Q: The target is a DUF6314 domain-containing protein from Loktanella: MAETKWTQGRSRDDFLGDWVLTRRIEDRHAGQAGLFEGTAQFVADGDSGAIYDESGLLHIGSAAPLKAERRYLYDFSGGMITIRFADGRDFIQFNPASVHQAVHACDPDAYRAHHDFSRWPQWHAVWTVTGPRKDYTMRTMWQRR

The starting design is a 63-residue minibinder: MDKKITVTVEDEDTKKDKEVEITFRDDGIIAVKADQVNALVEVEYDGKKIKLQYDPNFVPLIQ

The two are predicted to dock like this:
Amino acid sequence: MAETKWTQGRSRDDFLGDWVLTRRIEDRHAGQAGLFEGTAQFVADGDSGAIYDESGLLHIGSAAPLKAERRYLYDFSGGMITIRFADGRDFIQFNPASVHQAVHACDPDAYRAHHDFSRWPQWHAVWTVTGPRKDYTMRTMWQRR
Amino acid sequence: MDKKITVTVEDEDTKKDKEVEITFRDDGIIAVKADQVNALVEVEYDGKKIKLQYDPNFVPLIQ
Repeated sequence: MAETKWTQGRSRDDFLGDWVLTRRIEDRHAGQAGLFEGTAQFVADGDSGAIYDESGLLHIGSAAPLKAERRYLYDFSGGMITIRFADGRDFIQFNPASVHQAVHACDPDAYRAHHDFSRWPQWHAVWTVTGPRKDYTMRTMWQRR
Repeated sequence: MDKKITVTVEDEDTKKDKEVEITFRDDGIIAVKADQVNALVEVEYDGKKIKLQYDPNFVPLIQ
């Protein structure tokens, strides 16, 4: 079946450009829900990388809206996707064709992510994060602008 | 008038001090600048104590 071939062979150039995203957050630690709406951009960074910037507005619980920005460094070499923090430290790495979760452990917190590219150019990620002061799931959906 | 508060916190991931900048905008939006910080940040604004759980994966969660 050809429907899963899309997640194999995906390259850096497939991500470049502008995206619109929504993110839904279930915050079990505080017992509240959130909605983030914003935009993101991948800009080429060398032969195999991209700088990812997102910006948007978070509504969570009954709190005042939060304006937030986030940068990650992506690398697409070796058939893998590596996401690093803006300061260059590794965050997660995953095979874009794999159904398994990627894990980032920073004791006592644990971060798990699954990325789904099967409906490209629409794609989504599910993050589940647990720790002494964290217990949340968030689902992000990206679409071309 | 926008009001800015800068707080120094220990990043739980790196164990180093980092600065978090929070802007309370006149339009009611809270703007946050604290990329890659894992910390609980407590600030007082307008007579209220505000707790933000900063997370390197996403922007602060309000607690």

Where do they meet?

A: Every structure and binding outcome here is computed, not measured. The binder's third strand pairs with the target backbone around P65 and K67. Binder residues 55 to 58 lie against a largely hydrophobic surface including target F91, Y111, W127, Y136 and M138, with R70 and K134 alongside.

Q: Does binding survive L61P intact?

A: No, it is predicted to weaken greatly. In the binder's sixth strand, L61 rests against target Y136. With proline, no reliable placement of the binder emerges, so there are no new contacts to interpret.

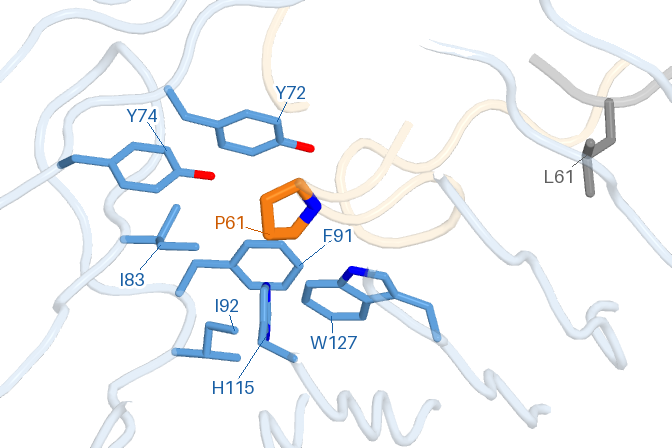
L61P, overlaid on the earlier design's pose, with the old side chain gray, the new one orange, and target residues including Y72, F91 and W127 blue. These views use one predicted model apiece and draw its polar contacts as dashes; the text follows the consensus of the predictions, so the two can differ.

Q: Does E12W leave binding intact?

A: No, it impairs predicted binding. This binder loop residue trades a salt bridge with target R133 for packing against it, and binder Q53 loses its hydrogen bond to R133. The arginine seems to prefer polar partners.

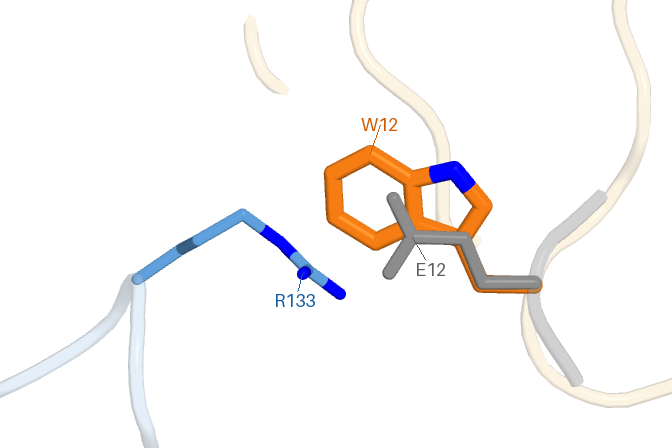
E12W beside target R133.

Q: Is binding gained or reduced with I62N?

A: Reduced, in the prediction. Near the binder's C-terminus, I62 touches target I60, A63 and L66. Asparagine hydrogen-bonds to target Q32 but loses L66, and probably suits this nonpolar patch less well.

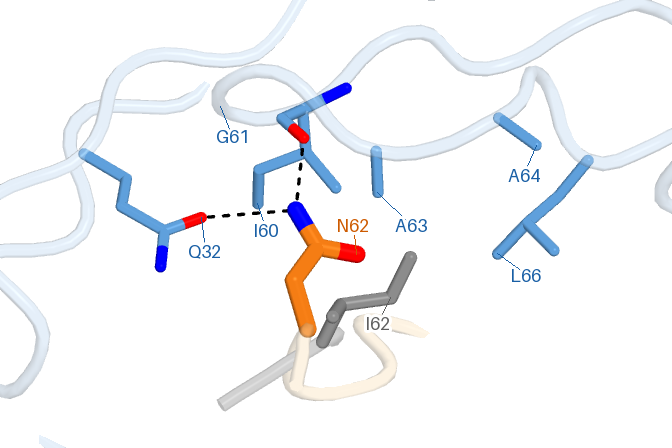
I62N with target Q32, I60, A63 and L66.

Q: Tell me plainly whether P60Y helps or harms binding.

A: It is predicted to help, and becomes the best design so far. Both residues only graze the target from strand six, though tyrosine reaches toward target D27, Q32 and Y136. Elsewhere, binder V32 gains a backbone hydrogen bond with target E69 and binder N57 a hydrogen bond to target R70, while binder I62 loses contacts. The benefit may be indirect.

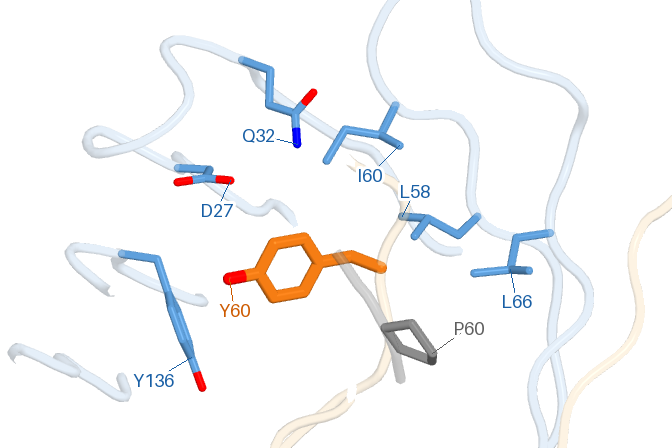
P60Y with target D27, Q32, L58, L66 and Y136.

Q: Does adding I30W confer improved recognition of the target?

A: No, modelled recognition worsens sharply. In strand three, I30 lies against target A64 and L66. Here tryptophan loses A64 and the backbone hydrogen bond to target P65, suggesting that the strand pairing frays in this design.

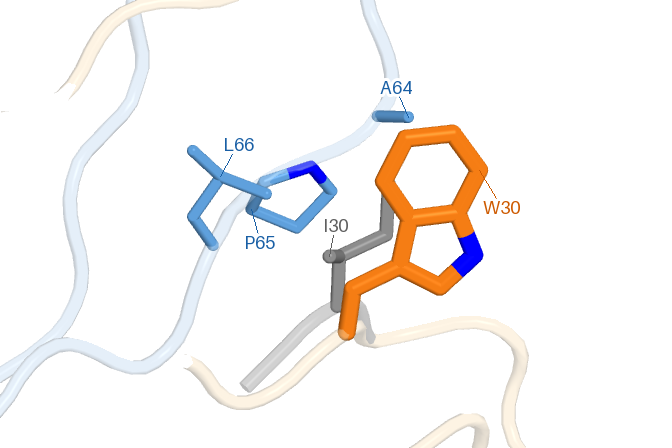
I30W with target A64, P65 and L66.

Q: Tag the V32R variant with one of: better, worse, tie.

A: Worse, by a wide predicted margin, with no dependable bound arrangement. In strand three, V32 touches target L66 and A68 and pairs with the backbone of K67 and E69. A long, charged side chain probably fits poorly there.

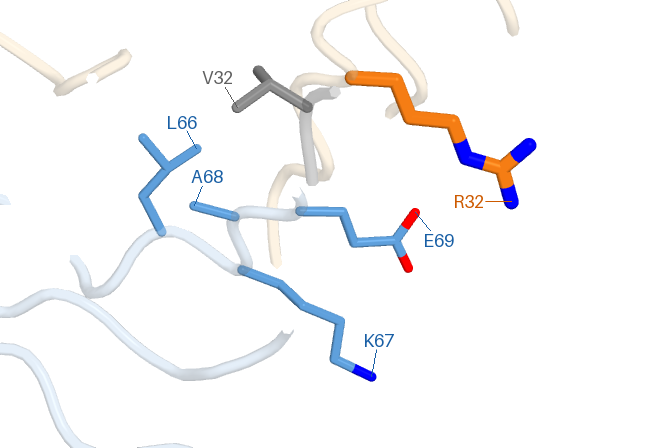
V32R with target L66, K67, A68 and E69.

Q: Does binding survive P56W/F58I intact?

A: No, it is expected to weaken. In the binder loop, W56 adds contacts with target R89 and F91. At the start of strand six, isoleucine gains target Y136 but gives up R23, F36 and L58. Losing phenylalanine's reach may matter, but neither mutation is isolated.

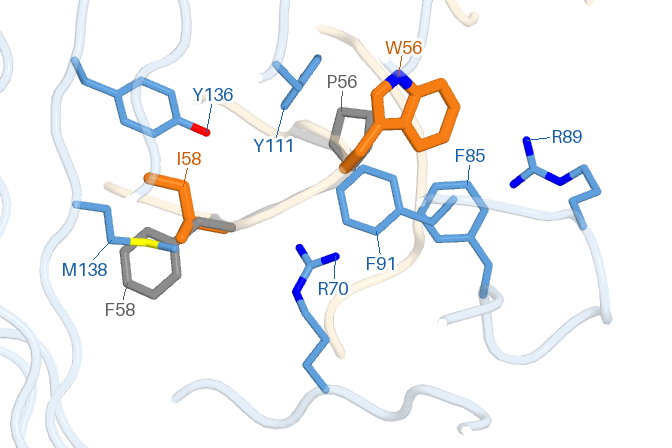
P56W/F58I with target R70, F85, F91, Y136 and M138.

Q: Does N57D leave binding intact?

A: No, it impairs computed binding. This binder loop residue still sits against target F91, Y111 and W127, but loses its side-chain hydrogen bond to R70. A charge among those aromatic rings may be costly to strip of water.

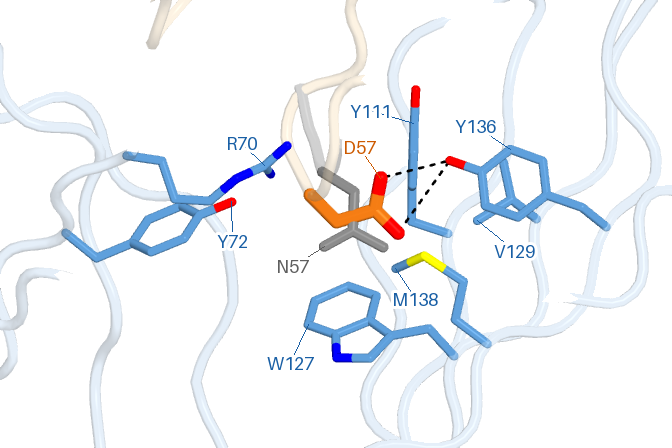
N57D with target R70, Y111, W127 and Y136.

Q: Is binding gained or reduced with L61P, now on the P60Y design?

A: Gained, according to the prediction, making P60Y/L61P the best design so far. In this background, L61 lies against target A63 and L66 instead of Y136. Proline touches target I60 and A63 and keeps the backbone hydrogen bond to Q32. The changed surroundings may explain why the same mutation now helps.

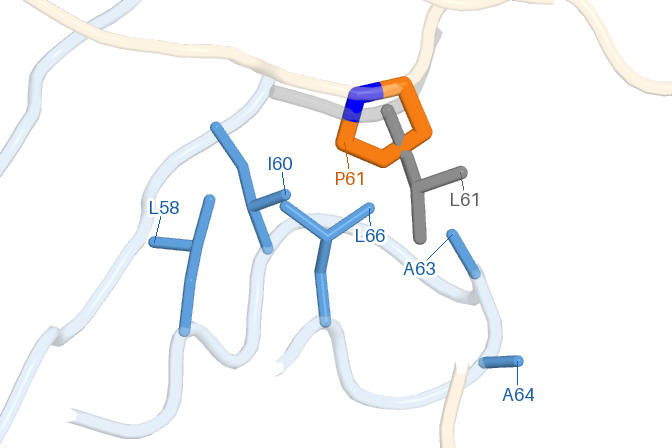
L61P with target L58, I60, A63 and L66.

Q: Tell me plainly whether I30E/D55Y helps or harms binding.

A: It harms predicted binding severely, leaving no trustworthy model of the complex. Glutamate puts a charge where I30 meets nonpolar target A64 and L66. Tyrosine replaces strand five's D55, which forms a salt bridge with target K134 and a hydrogen bond to Y136. Either could be responsible.

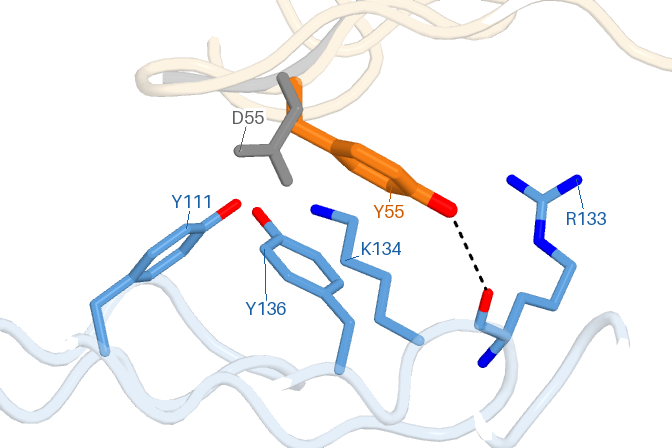
D55Y with target Y111, R133, K134 and Y136.

Q: Does A31V confer improved recognition?

A: No, predicted recognition is about the same, so alanine stays. In strand three, valine leans on target K67, which alanine only brushes, but neighbouring binder V32 loses contact with target L66.

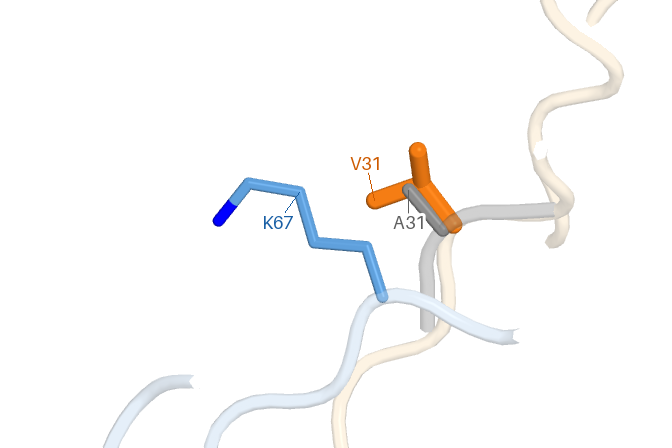
A31V beside target K67.

Q: Is G28I better, worse or a tie?

A: Much worse, as modelled. Both residues make little contact with target A64 and P65, but further along strand three, binder I29 loses target L57 and K67, and binder I30 loses target A64. Glycine may permit a backbone shape that isoleucine resists.

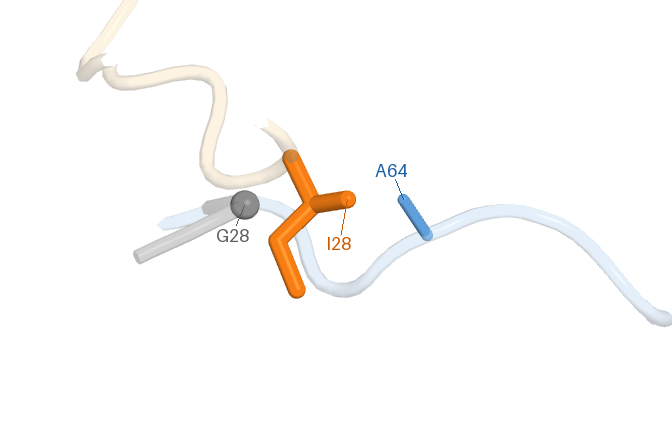
G28I beside target A64.

Q: Does binding survive D55I/N57M intact?

A: No, predicted binding falls steeply. Both binder positions still touch aromatic target residues, but the salt bridge with target K134 and the hydrogen bonds to Y136 disappear. Nonpolar packing apparently cannot replace them, though each mutation's share is unknown.

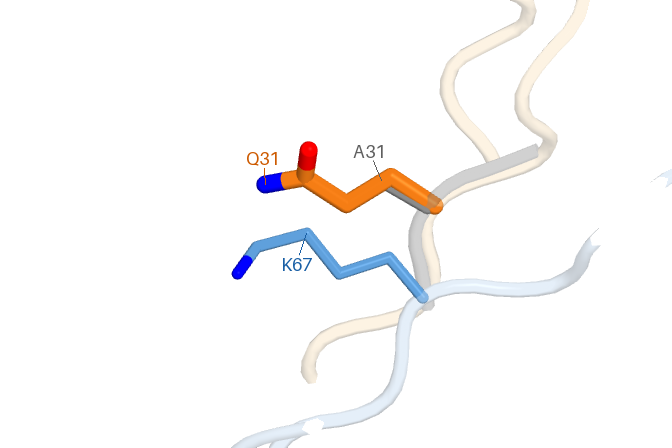
A31Q beside target K67.

Q: The order matters here, so take A31Q, which comes just before that double mutation and is also made on P60Y/L61P. Does it leave binding intact?

A: Yes, essentially untouched in the prediction, and it is not kept. Like valine, glutamine rests on target K67, which alanine hardly reaches, so more contact there seems to add little.

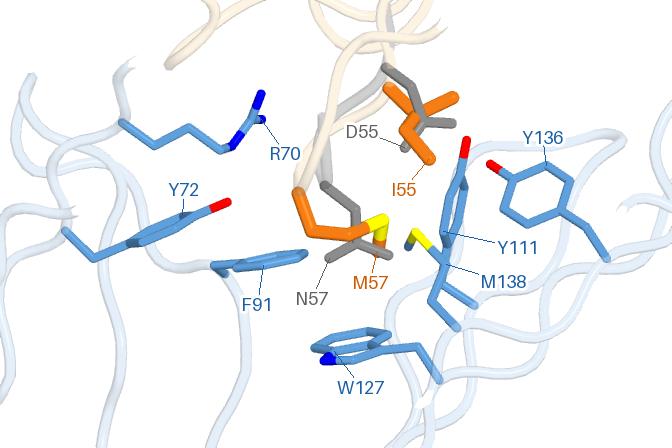
D55I/N57M with target R70, F91, Y111, W127 and Y136.

Q: Is binding gained or reduced with D55Y alone?

A: Greatly reduced, as computed. Tyrosine finds a hydrogen bond to target D27 but forfeits the K134 salt bridge and the Y136 hydrogen bond. Binder I30 also loses target A64 and P65. This mutation alone could account for the I30E/D55Y result.

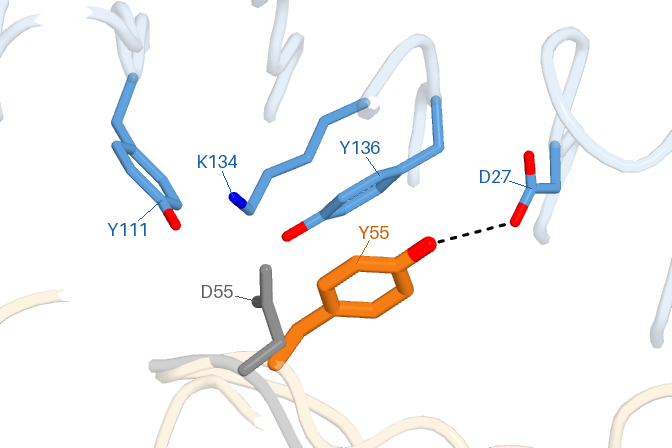
D55Y with target D27, Y111, K134 and Y136.

Q: Tell me plainly whether I30L helps or harms binding.

A: It is predicted to harm it. Leucine preserves the backbone pairing and the contact with target L66, but no longer touches A64. Side-chain shape seems to matter as well as hydrophobicity.

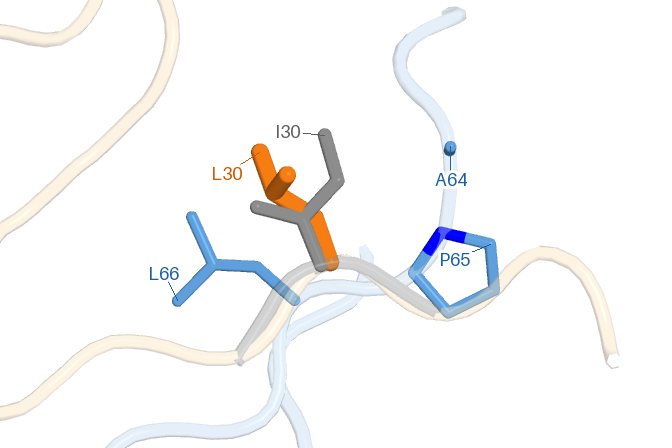
I30L with target A64, P65 and L66.

Q: Does D55H/F58W confer improved recognition?

A: No, modelled recognition worsens. Histidine loses the salt bridge with target K134 and the hydrogen bond to Y136. Tryptophan exchanges target L58 and Y136 for R23, F36 and R70. Losing aspartate is a plausible cause, but the effects cannot be separated.

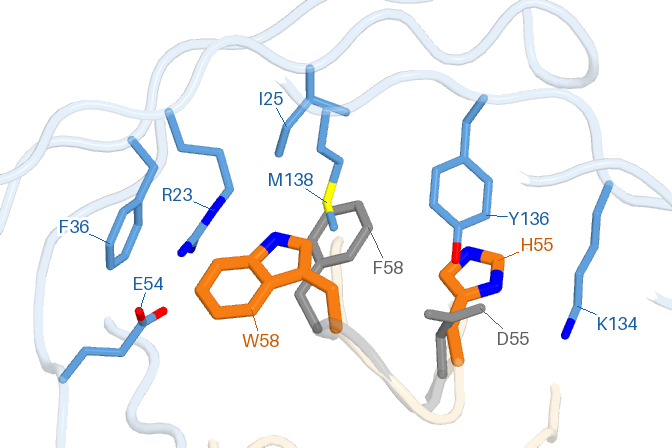
D55H/F58W with target R23, I25, F36, K134 and Y136.

Q: Tag I30W/Q36N: better, worse or tie.

A: Better, in the prediction, and both mutations are kept. This time W30 retains target A64 and the backbone pairing with P65 and K67, while releasing L66. In the following binder loop, Q36 reaches target R71, Y72, F85, A86 and R89; the shorter asparagine settles on A86 and D87, hydrogen-bonding to their backbones. Binder D35 takes over the bond to target R71. Since I30W alone fares badly before L61P is added, either Q36N or L61P may help accommodate it.

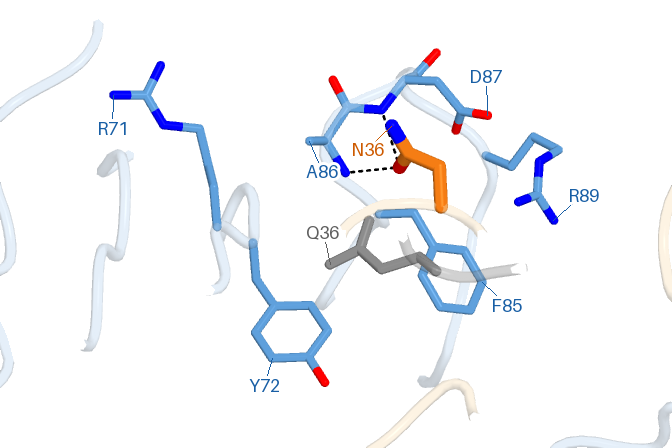
Q36N with target R71, F85, A86 and D87.

Q: Which design is best overall?

A: I30W/Q36N/P60Y/L61P, which has a confidently modelled interface and is predicted to bind far better than the start: MDKKITVTVEDEDTKKDKEVEITFRDDGIWAVKADNVNALVEVEYDGKKIKLQYDPNFVYPIQ

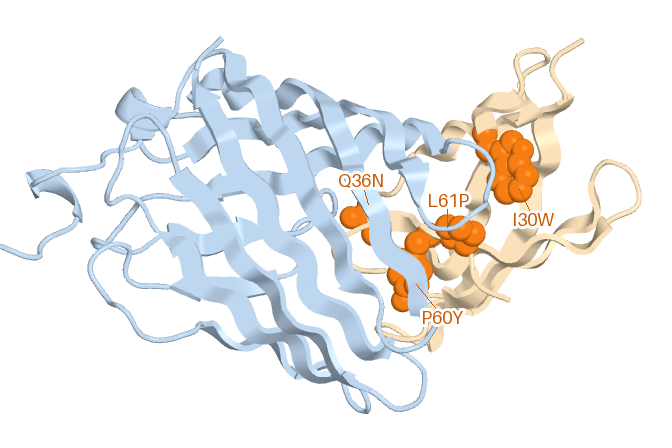
The final complex, with the target pale blue, the binder pale orange and the side chains of I30W/Q36N/P60Y/L61P as orange spheres.

Q: What does this target want from a binder?

A: The predictions favor a third strand that stays paired with target P65, K67 and E69. On the binder, that means glycine at 28, a nonpolar residue at 30 that reaches target A64, and compact valine rather than arginine at 32. Position 31 tolerates valine or glutamine without benefit.

They also favor specific polar groups against the target's aromatic surface: binder D55 for the salt bridge with target K134, and neutral binder N57, with both hydrogen-bonding to target Y136. Every design that replaces D55 fares worse. Binder P56 and F58 supply the surrounding packing, though neither is changed alone.

At the edges, the predictions favor binder E12 over tryptophan, I62 over asparagine, and tyrosine over proline at 60. Avoid assuming that a mutation transfers between backgrounds: P61 is favored only once Y60 is present, and W30 only in the design that also carries N36 and P61.